How do you get a grip on a surface built largely from leucines, alanines and prolines, with a few lysines mixed in? Nonpolar groups need a close fit, while any charge or backbone amide that loses its water needs a new partner. That is the problem at this helix-and-loop site on the fluoride ion transporter CrcB from Triparma, and the binder is a nanobody.

Target sequence: MIPTALDIAALTVGASFGATTRHVISQHATKSQAFGALHIAKINIIGSLLLGTLAGVNKGATMLPPPAVVPSAVPKFSLIQSLPNPRLTLLLGVGFCGSLTTFSTFSLDMIKLLEAAEYTTCLRYFALNNVGGAAAAGIGYFGAMKLLKRYGAAIASKKV

Starting nanobody: QVQLVETGGGLVQAGGSLRLSCAASGNIFEIGTAGWYRQAPGKQRELVAAIFGFDITVYADSVQGRFTISRDNAKNAVYLQMNSLTPEDTAVYFCNARVLPDYDYFYPEDYWGQGTQVTVSS

Co-folded model of the target and the binder:
């Protein structure tokens, strides 16, 4: 499918903020020698959490009934009921999280740590990026699903 | 591309039972919500039953207690068990589903099957 002009705009806006945020964080991390190599791991973990959360919200929202079926005794959250939104997903997911996180900088940081003979830090850095990233994505994904399941249970308990 | 295929229709005597199946095929991740609709000759299409996530089901008053909607996420299939059928249940039954066709793209699409004839003789 060929992306529309609005899809490209959403990607561009998201990517601009993601890349800029990572660059600003990297500039501040240069002043802190104790955490310079680890700031990318934090960025990748945070980005993985955000993307996992977005995925969980999108999946959970597709499983909810439309507002017309929701009993009046249950609060109707207009934001959740308008999801998934393809442009918001492109902006926040592919655009922002995609540009915020980085595999290439993580890879280069490992080579720099090896050259400096910082083997323990290199191992910790590898584990933080890979285990930490996967855990964060899981927490976001299943956490969002759990919250939407609670909302769905409220709908089911009040059904017509 | 996603296709919904209905099976299980046919001719049955009044008081009998049928089980309709609706299977999604193609590049899908999973069915989000689904429903069965029916259209009798000369009448408008009406909702018979719907199933949403989180154990939420909805039934038309005329079928409450006789029909049961269920799903099997492993097979990407939705079922309608129809018991105590009457000639007034005679119609073409259509499956509708919201489907997630691609894991990396979370925009669901609504699909309809071609329909399956259910005829209940007196």
């Amino acid at each position: 499918m060929i992306p529309t002009a609005l899809d490209i705009a959403a990607l561009t806006v998201g990517a601009s903020f993601g890349a800029t945020t990572r660059h600003v964080i990297s500039q501040h991390a240069t002043k802190s020698q104790a955490f310079g190599a680890l700031h990318i791991a934090k960025i990748n973990i945070i980005g993985s959490l955000l993307l996992g959360t977005l995925a969980g919200v999108n999946k959970g929202a597709t499983m909810l009934p439309p507002p017309a079926v929701v009993p009046s005794a249950v609060p109707k959250f207009s934001l959740i009921q308008s999801l998934p939104n393809p442009r918001l997903t492109l902006l926040l997911g592919v655009g922002f999280c995609g540009s915020l996180t980085t595999f290439s900088t993580f890879s280069l940081d490992m080579i720099k740590l090896l050259e400096a003979a910082e083997y323990t830090t290199c191992l910790r850095y590898f584990a933080l990026n890979n285990v930490g990233g996967a855990a964060a994505a899981g927490i976001g994904y299943f956490g969002a699903m759990k919250l939407l399941k609670r909302y769905g249970a409220a709908i089911a308990s009040k059904k017509v | 591309q996603v296709q919904l295929v209905e099976t299980g229709g046919g001719l049955v005597q009044a008081g009998g039972s049928l089980r309709l199946s609706c299977a999604a095929s193609g590049n899908i991740f999973e069915i989000g919500t689904a429903g069965w609709y029916r259209q009798a000759p000369g009448k408008q299409r009406e909702l018979v039953a719907a199933i949403f996530g989180f154990d939420i089901t909805v039934y038309a008053d005329s079928v409450q207690g006789r029909f049961t909607i269920s799903r099997d996420n492993a097979k990407n299939a939705v079922y309608l068990q129809m018991n105590s059928l009457t000639p007034e249940d005679t119609a073409v039954y259509f499956c509708n589903a919201r489907v997630l066709p691609d894991y990396d793209y979370f925009y669901p699409e609504d699909y309809w099957g071609q329909g399956t004839q259910v005829t209940v003789s007196s």

Every structure and outcome here is computed, coming from comparisons of predicted interfaces rather than from measurements. Numbering runs sequentially along each chain, with no antibody scheme. Each step puts mutations into the template, meaning the best nanobody so far.

## Step 1: E30G, F106L

The binder's Glu30 in CDR1 forms a salt bridge with target Lys59, and its Phe106 in CDR3 rests on target Ala55 and Thr89. If E30G and F106L are tested together, they should come out level with the template, which stays.

Gly30 has no lasting contact and Leu106 keeps only Thr89. Apparently neither the bridge nor the ring is indispensable here, though the two effects could offset each other.

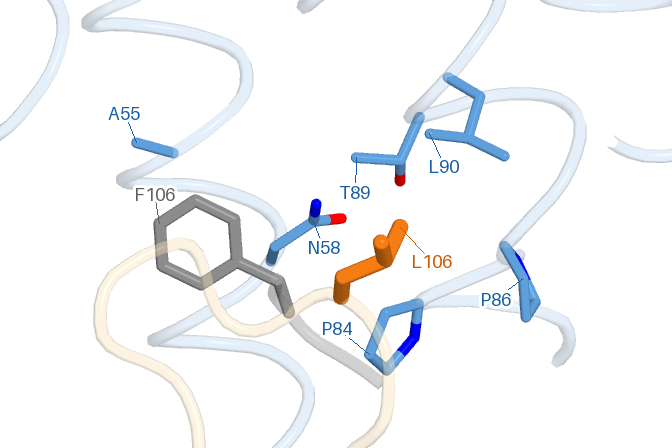
F106L near target Ala55, Thr89 and Leu90, with the old side chain gray, the new one orange and target residues blue. Throughout, dashed lines are the polar contacts of just the one model drawn; the text follows the consensus of the predictions, so the two can differ.

## Step 2: T33I, F54G, R98E, Y107F

On the binder, Thr33 touches target Met63, and Phe54 in CDR2 lies against Met63, Leu64, Leu148 and Lys149. Binder Arg98 grazes target Thr62, and Tyr107 meets target Pro86. This variant's predicted binding is weaker than the template's.

It has no reliable placement. Stripping away the well-surrounded Phe54 ring is a plausible cause, but the four mutations cannot be separated.

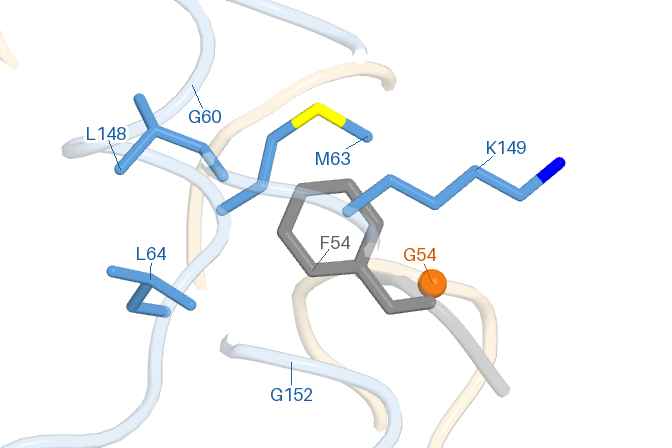
F54G, laid onto the template's pose, near target Met63, Leu64, Leu148 and Lys149.

## Step 3: F52W, Y107T

The binder's Phe52 in CDR2 sits on target Pro65 and Pro66, and its Tyr107 on target Pro86. As for F52W with Y107T, the prediction is looser binding.

The docking becomes uncertain. Aromatic faces suit proline rings, so tryptophan may be too bulky, or threonine may cover too little.

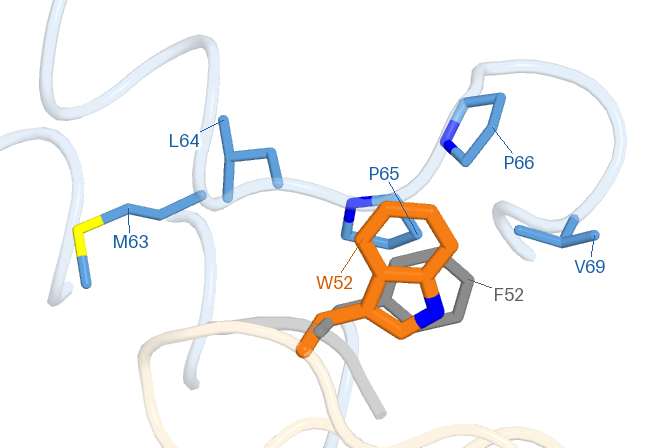
F52W beside target Pro65 and Pro66.

## Step 4: L100K, F106T

In CDR3, Leu100 touches target Thr62, while Phe106 covers target Ala55 and Thr89. This pair should come out even with the template, so it is not kept.

The nanobody repositions. Its Lys100 still meets Thr62, Thr106 only brushes target Pro86, and Tyr105 picks up target Leu90, while several other contacts lapse. The gains and losses seem to cancel.

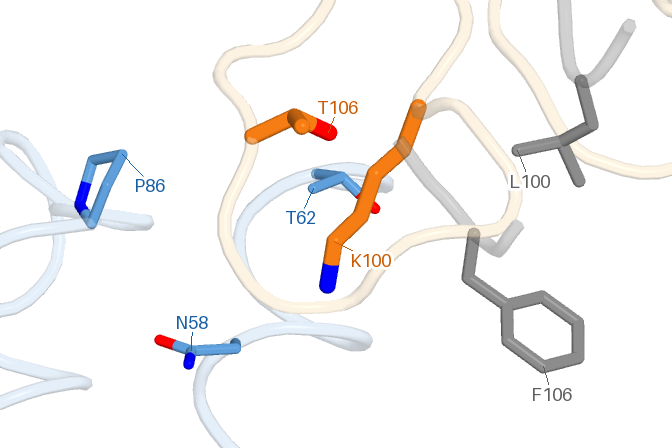
F106T and L100K near target Asn58, Thr62 and Pro86, with the old binder laid onto the new pose.

## Step 5: V58N, L100V

Binder Val58 in CDR2 grazes target Val69, and binder Leu100 leans on target Thr62. Binding is predicted to be stronger with V58N and L100V, and this variant becomes the template.

The binder's Val100 meets target Lys59 as well as Thr62, and its Asn58 brushes target Val69 and Lys159. The compact valine may fit more snugly, though either mutation could be responsible.

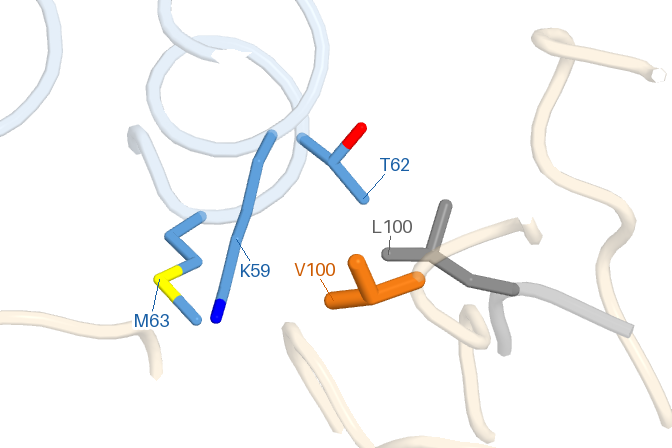
L100V beside target Lys59, Thr62 and Met63.

## Step 6: G32H, G53Y, F54G, D104E

Binder Gly32 skims target Thr62 and Met63, and Gly53 shares a backbone hydrogen bond with that methionine. Binder Phe54 nestles among target Met63, Leu64, Leu148, Lys149 and Gly152, while Asp104 grazes target Val94. With all four replaced, the nanobody is expected to bind far more loosely.

No convincing complex emerges. Enlarging two glycines probably crowds the target loop just as the Phe54 ring disappears.

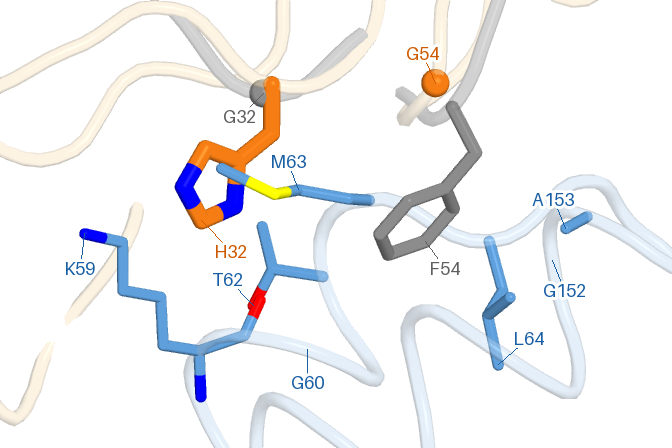
F54G and G32H, laid onto the template's pose, near target Thr62, Met63 and Leu64.

## Step 7: R98L

The binder's Arg98 in CDR3 now rests against target Thr62. If R98L is tested, it should fall behind the template.

The variant cannot be placed with confidence. Arginine's reach or charge may help seat this template, but that contact alone says little about why.

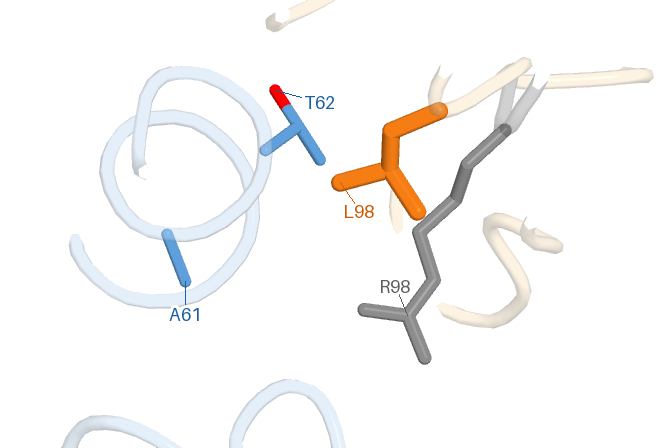
R98L beside target Ala61 and Thr62.

## Step 8: E30L

Binder Glu30 still pairs with target Lys59. The E30L variant's predicted binding is weaker than the template's.

Leu30 finds no stable partner, and binder Arg98 loses target Thr62. The missing salt bridge may contribute, but glycine was tolerated in step 1 alongside F106L, so an exposed greasy side chain may be part of the cost.

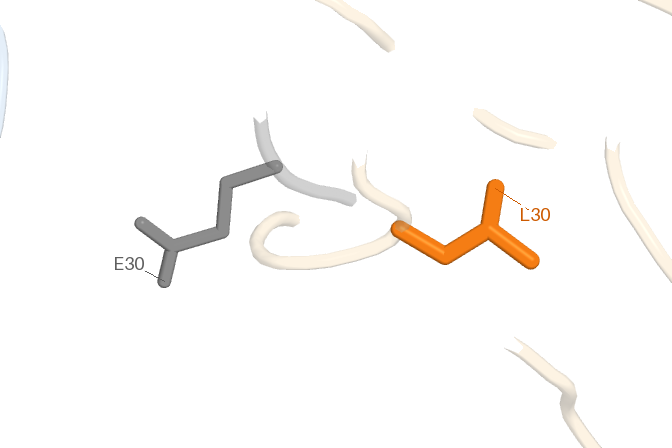
E30L, with the old binder laid onto the new pose and no target residue close enough to draw.

## Step 9: T33Y, I56G, Y105M, P108G

Binder Thr33 touches target Met63, and Ile56 spans target Pro65, Gly152, Ile155 and Ala156. In CDR3, Tyr105 has no persistent contact, while Pro108 lies on target Thr62 and Pro84. For this set, the prediction is tighter binding, making it the new template.

The nanobody settles differently. Its Tyr33 covers target Leu64, Pro65 and Pro66, and the backbones of both Tyr33 and Gly108 hydrogen-bond to target Thr62. Binder Gly56 only brushes Ala156, Phe52 takes over Gly152, Ile155 and Ala156, and Met105 remains unengaged. The glycines plausibly allow a closer approach, but no single mutation can take the credit.

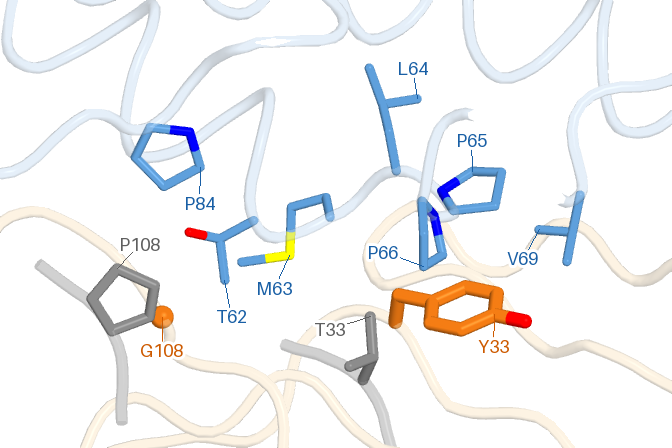
T33Y and P108G near target Thr62, Leu64, Pro65, Pro66 and Pro84.

## Step 10: G32A

Binder Gly32 in CDR1 makes only glancing contact with target Thr62 and Met63. G32A should come out far behind the template.

One added methyl leaves the docking unresolved. This position probably needs glycine's small size or backbone freedom, which also fits the histidine variant in step 6.

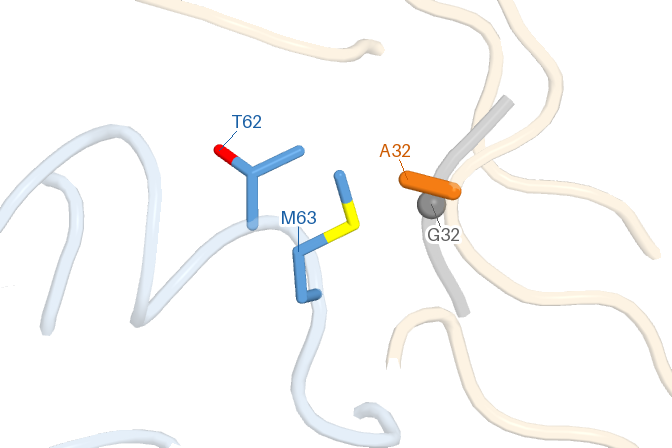
G32A beside target Thr62 and Met63.

## Step 11: Y33I, N58T, R98Q, Y107F

Binder Tyr33 holds target Thr62 and Leu64 through Pro66. The binder's Asn58 hydrogen-bonds to the backbone of target Ile155 and Lys158, and its Arg98 to that of Ala61 and Leu64. Binder Tyr107 touches target Asn58, Pro84 and Pro86. This variant's predicted binding is far weaker.

No trustworthy arrangement remains. Losing a ring and shortening two hydrogen-bonding side chains may be too much at once.

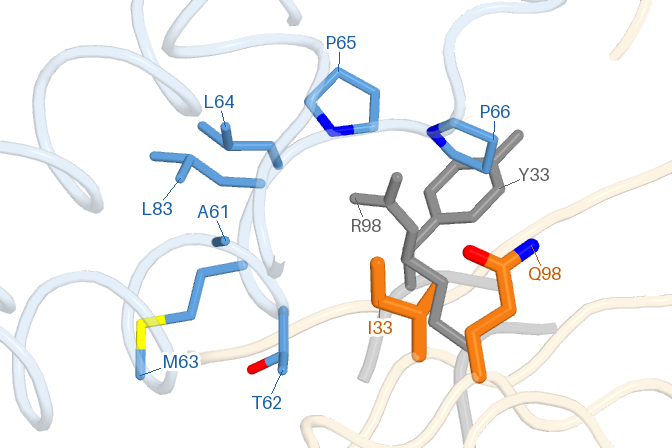
Y33I and R98Q near target Ala61, Thr62, Leu64, Pro65 and Pro66.

## Step 12: Y107P

Binder Tyr107 in CDR3 lies against target Asn58, Pro84 and Pro86. With Y107P, the nanobody is expected to bind more tightly, and the mutation joins the template.

Pro107 meets target Asn58, Pro84 and Asn85. Nearby, binder Met105 gains target Leu51 and Ala55, plus a backbone hydrogen bond to target Asn58. Proline likely shapes the loop so that the methionine reaches the helix.

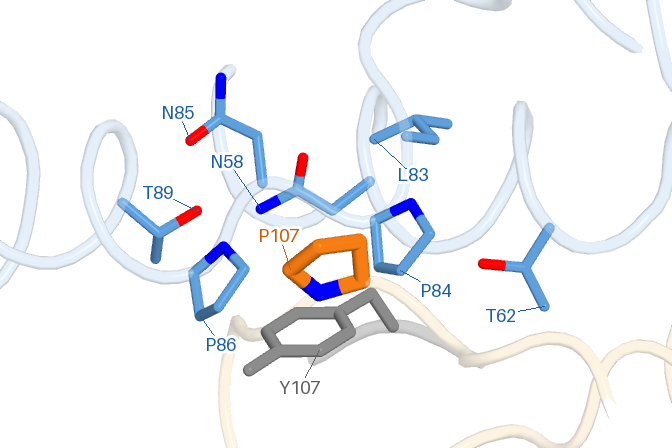
Y107P among target Asn58, Pro84, Asn85 and Pro86.

## Step 13: D110P

Binder Asp110, late in CDR3, has no regular contact with the target. If D110P is tested, it should trail the template by a wide margin.

Pro110 has no partner either, yet binder Asn58 and Arg98 each lose a hydrogen bond, and Met105 loses target Val94. The damage looks indirect, perhaps through a distorted CDR3.

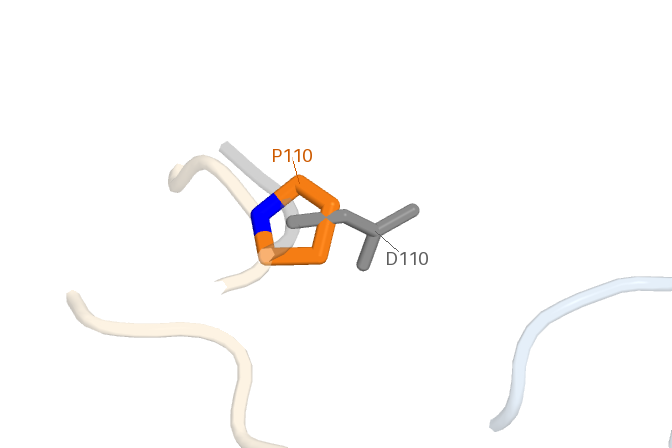
D110P, with no target residue close enough to draw.

## Step 14: F54M, T57P

In CDR2, Phe54 is surrounded by target Gly60, Met63, Leu64, Met145, Leu148 and Lys149, while Thr57 grazes target Ala156. This pair's predicted binding is far weaker than the template's.

Met54 keeps only Lys149, Pro57 has no lasting contact, and binder Asn58 loses its hydrogen bonds to target Ile155 and Lys158. Methionine may fill the pocket poorly, proline may bend the strand, or both.

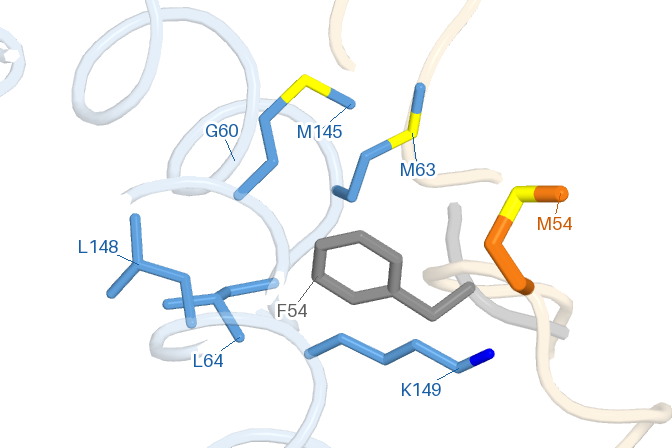
F54M near target Met63, Leu64, Met145, Leu148 and Lys149.

## Step 15: R98L

Binder Arg98 now hydrogen-bonds to the backbone of target Ala61 and Leu64, and touches Thr62 and Pro66. On this template, R98L is predicted to loosen binding.

Leu98 retains only Thr62, and the nanobody shifts, pulling its Tyr33 off target Leu64. Leucine cannot donate those hydrogen bonds, which may matter in this background.

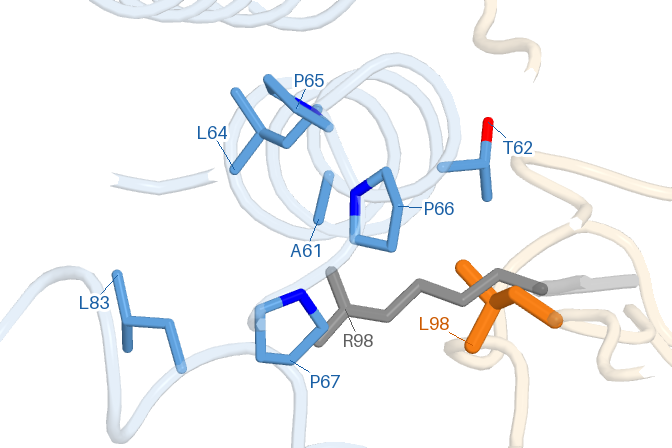
R98L near target Ala61, Thr62, Leu64 and Pro66.

## Step 16: F52G, G108P

Binder Phe52 covers target Pro65, Gly152, Ile155 and Ala156, and the backbone of binder Gly108 hydrogen-bonds to target Thr62. F52G with G108P should come out far behind the template.

Gly52 merely skims target Met63, Pro108 touches Thr62 without the hydrogen bond, and binder Gly53 loses its bond to Met63. A vacated nonpolar patch and proline's missing amide hydrogen are both likely costs.

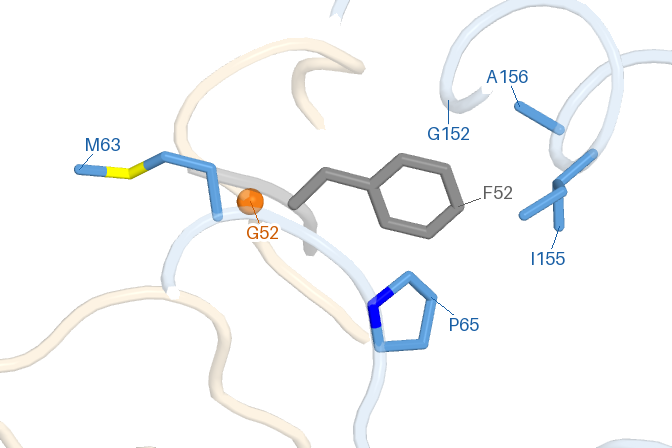
F52G near target Pro65, Gly152, Ile155 and Ala156.

## Step 17: V99F, F106H

In CDR3, Val99 has no consistent contact, while Phe106 lies on target Pro86, Thr89, Leu90 and Val94. This variant's predicted binding is weaker.

Phe99 just grazes target Thr62, and both His106 and binder Met105 lose Val94. Histidine may suit this greasy patch less well, but threonine was tolerated in an earlier pair, so V99F could be at fault.

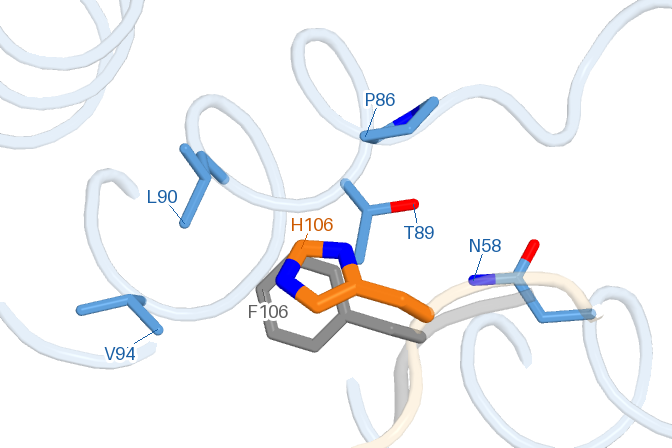
F106H near target Pro86, Thr89, Leu90 and Val94.

## Step 18: R98L, Y103D

Binder Arg98 bonds to the backbone of target Ala61 and Leu64 and touches Thr62 and Pro66, while Tyr103 in CDR3 has no stable contact. For R98L with Y103D, the prediction is tighter binding, and both are kept.

Leu98 touches only Thr62, and Asp103 has no lasting partner. Since R98L alone did worse on this same template, Y103D makes the difference, at least in this pairing. The contacts do not explain it, though loop shape or overall charge might.

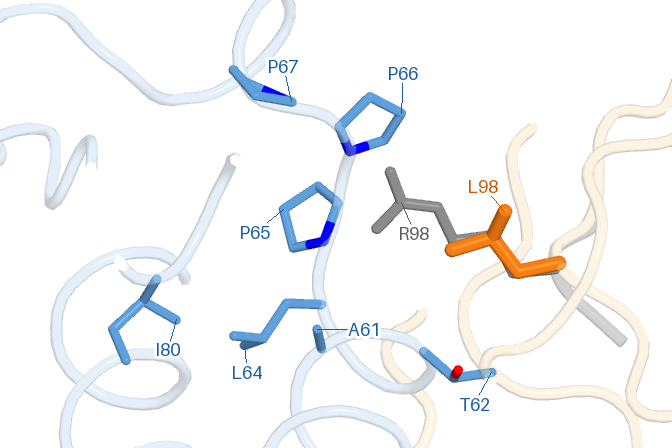
R98L near target Ala61, Thr62, Leu64 and Pro66.

## The resulting design

The step 18 variant is the best overall, with a confidently modelled interface and predicted binding far stronger than at the start. It carries T33Y, I56G, V58N, R98L, L100V, Y103D, Y105M, Y107P and P108G.

Final nanobody: QVQLVETGGGLVQAGGSLRLSCAASGNIFEIGYAGWYRQAPGKQRELVAAIFGFDGTNYADSVQGRFTISRDNAKNAVYLQMNSLTPEDTAVYFCNALVVPDDDMFPGEDYWGQGTQVTVSS

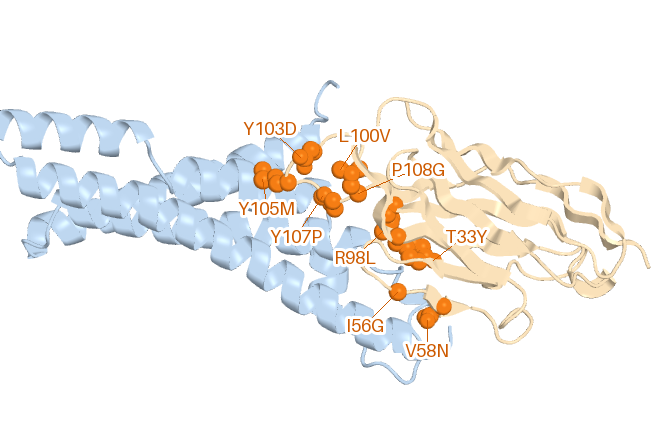
The final complex, with the target pale blue, the binder pale orange and side chains that differ from the start as orange spheres.

## What this target wants

The predictions favor aromatic rings around the target loop from Thr62 to Pro66. Binder Tyr33 lies along that loop, Phe52 links target Pro65 to the helix around Ile155, and Phe54 fills the pocket between target Met63 and Leu148. Backbone hydrogen bonds from binder Tyr33, Gly53 and Gly108 pin the loop, and Gly32 is best left without a side chain.

In CDR3, they favor a nonpolar run, with Met105 against target Leu51, Ala55 and Val94, the more forgiving Phe106 against Thr89 and Leu90, and Pro107 apparently setting the shape. At the rim, binder Glu30 pairs with target Lys59. Position 98 favors arginine unless leucine comes with Asp103.

The predictions argue against enlarging binder position 32 or putting leucine at 30 or proline at 110. Replacing Phe52 or Phe54 also looks risky, although those changes only ever came with other mutations.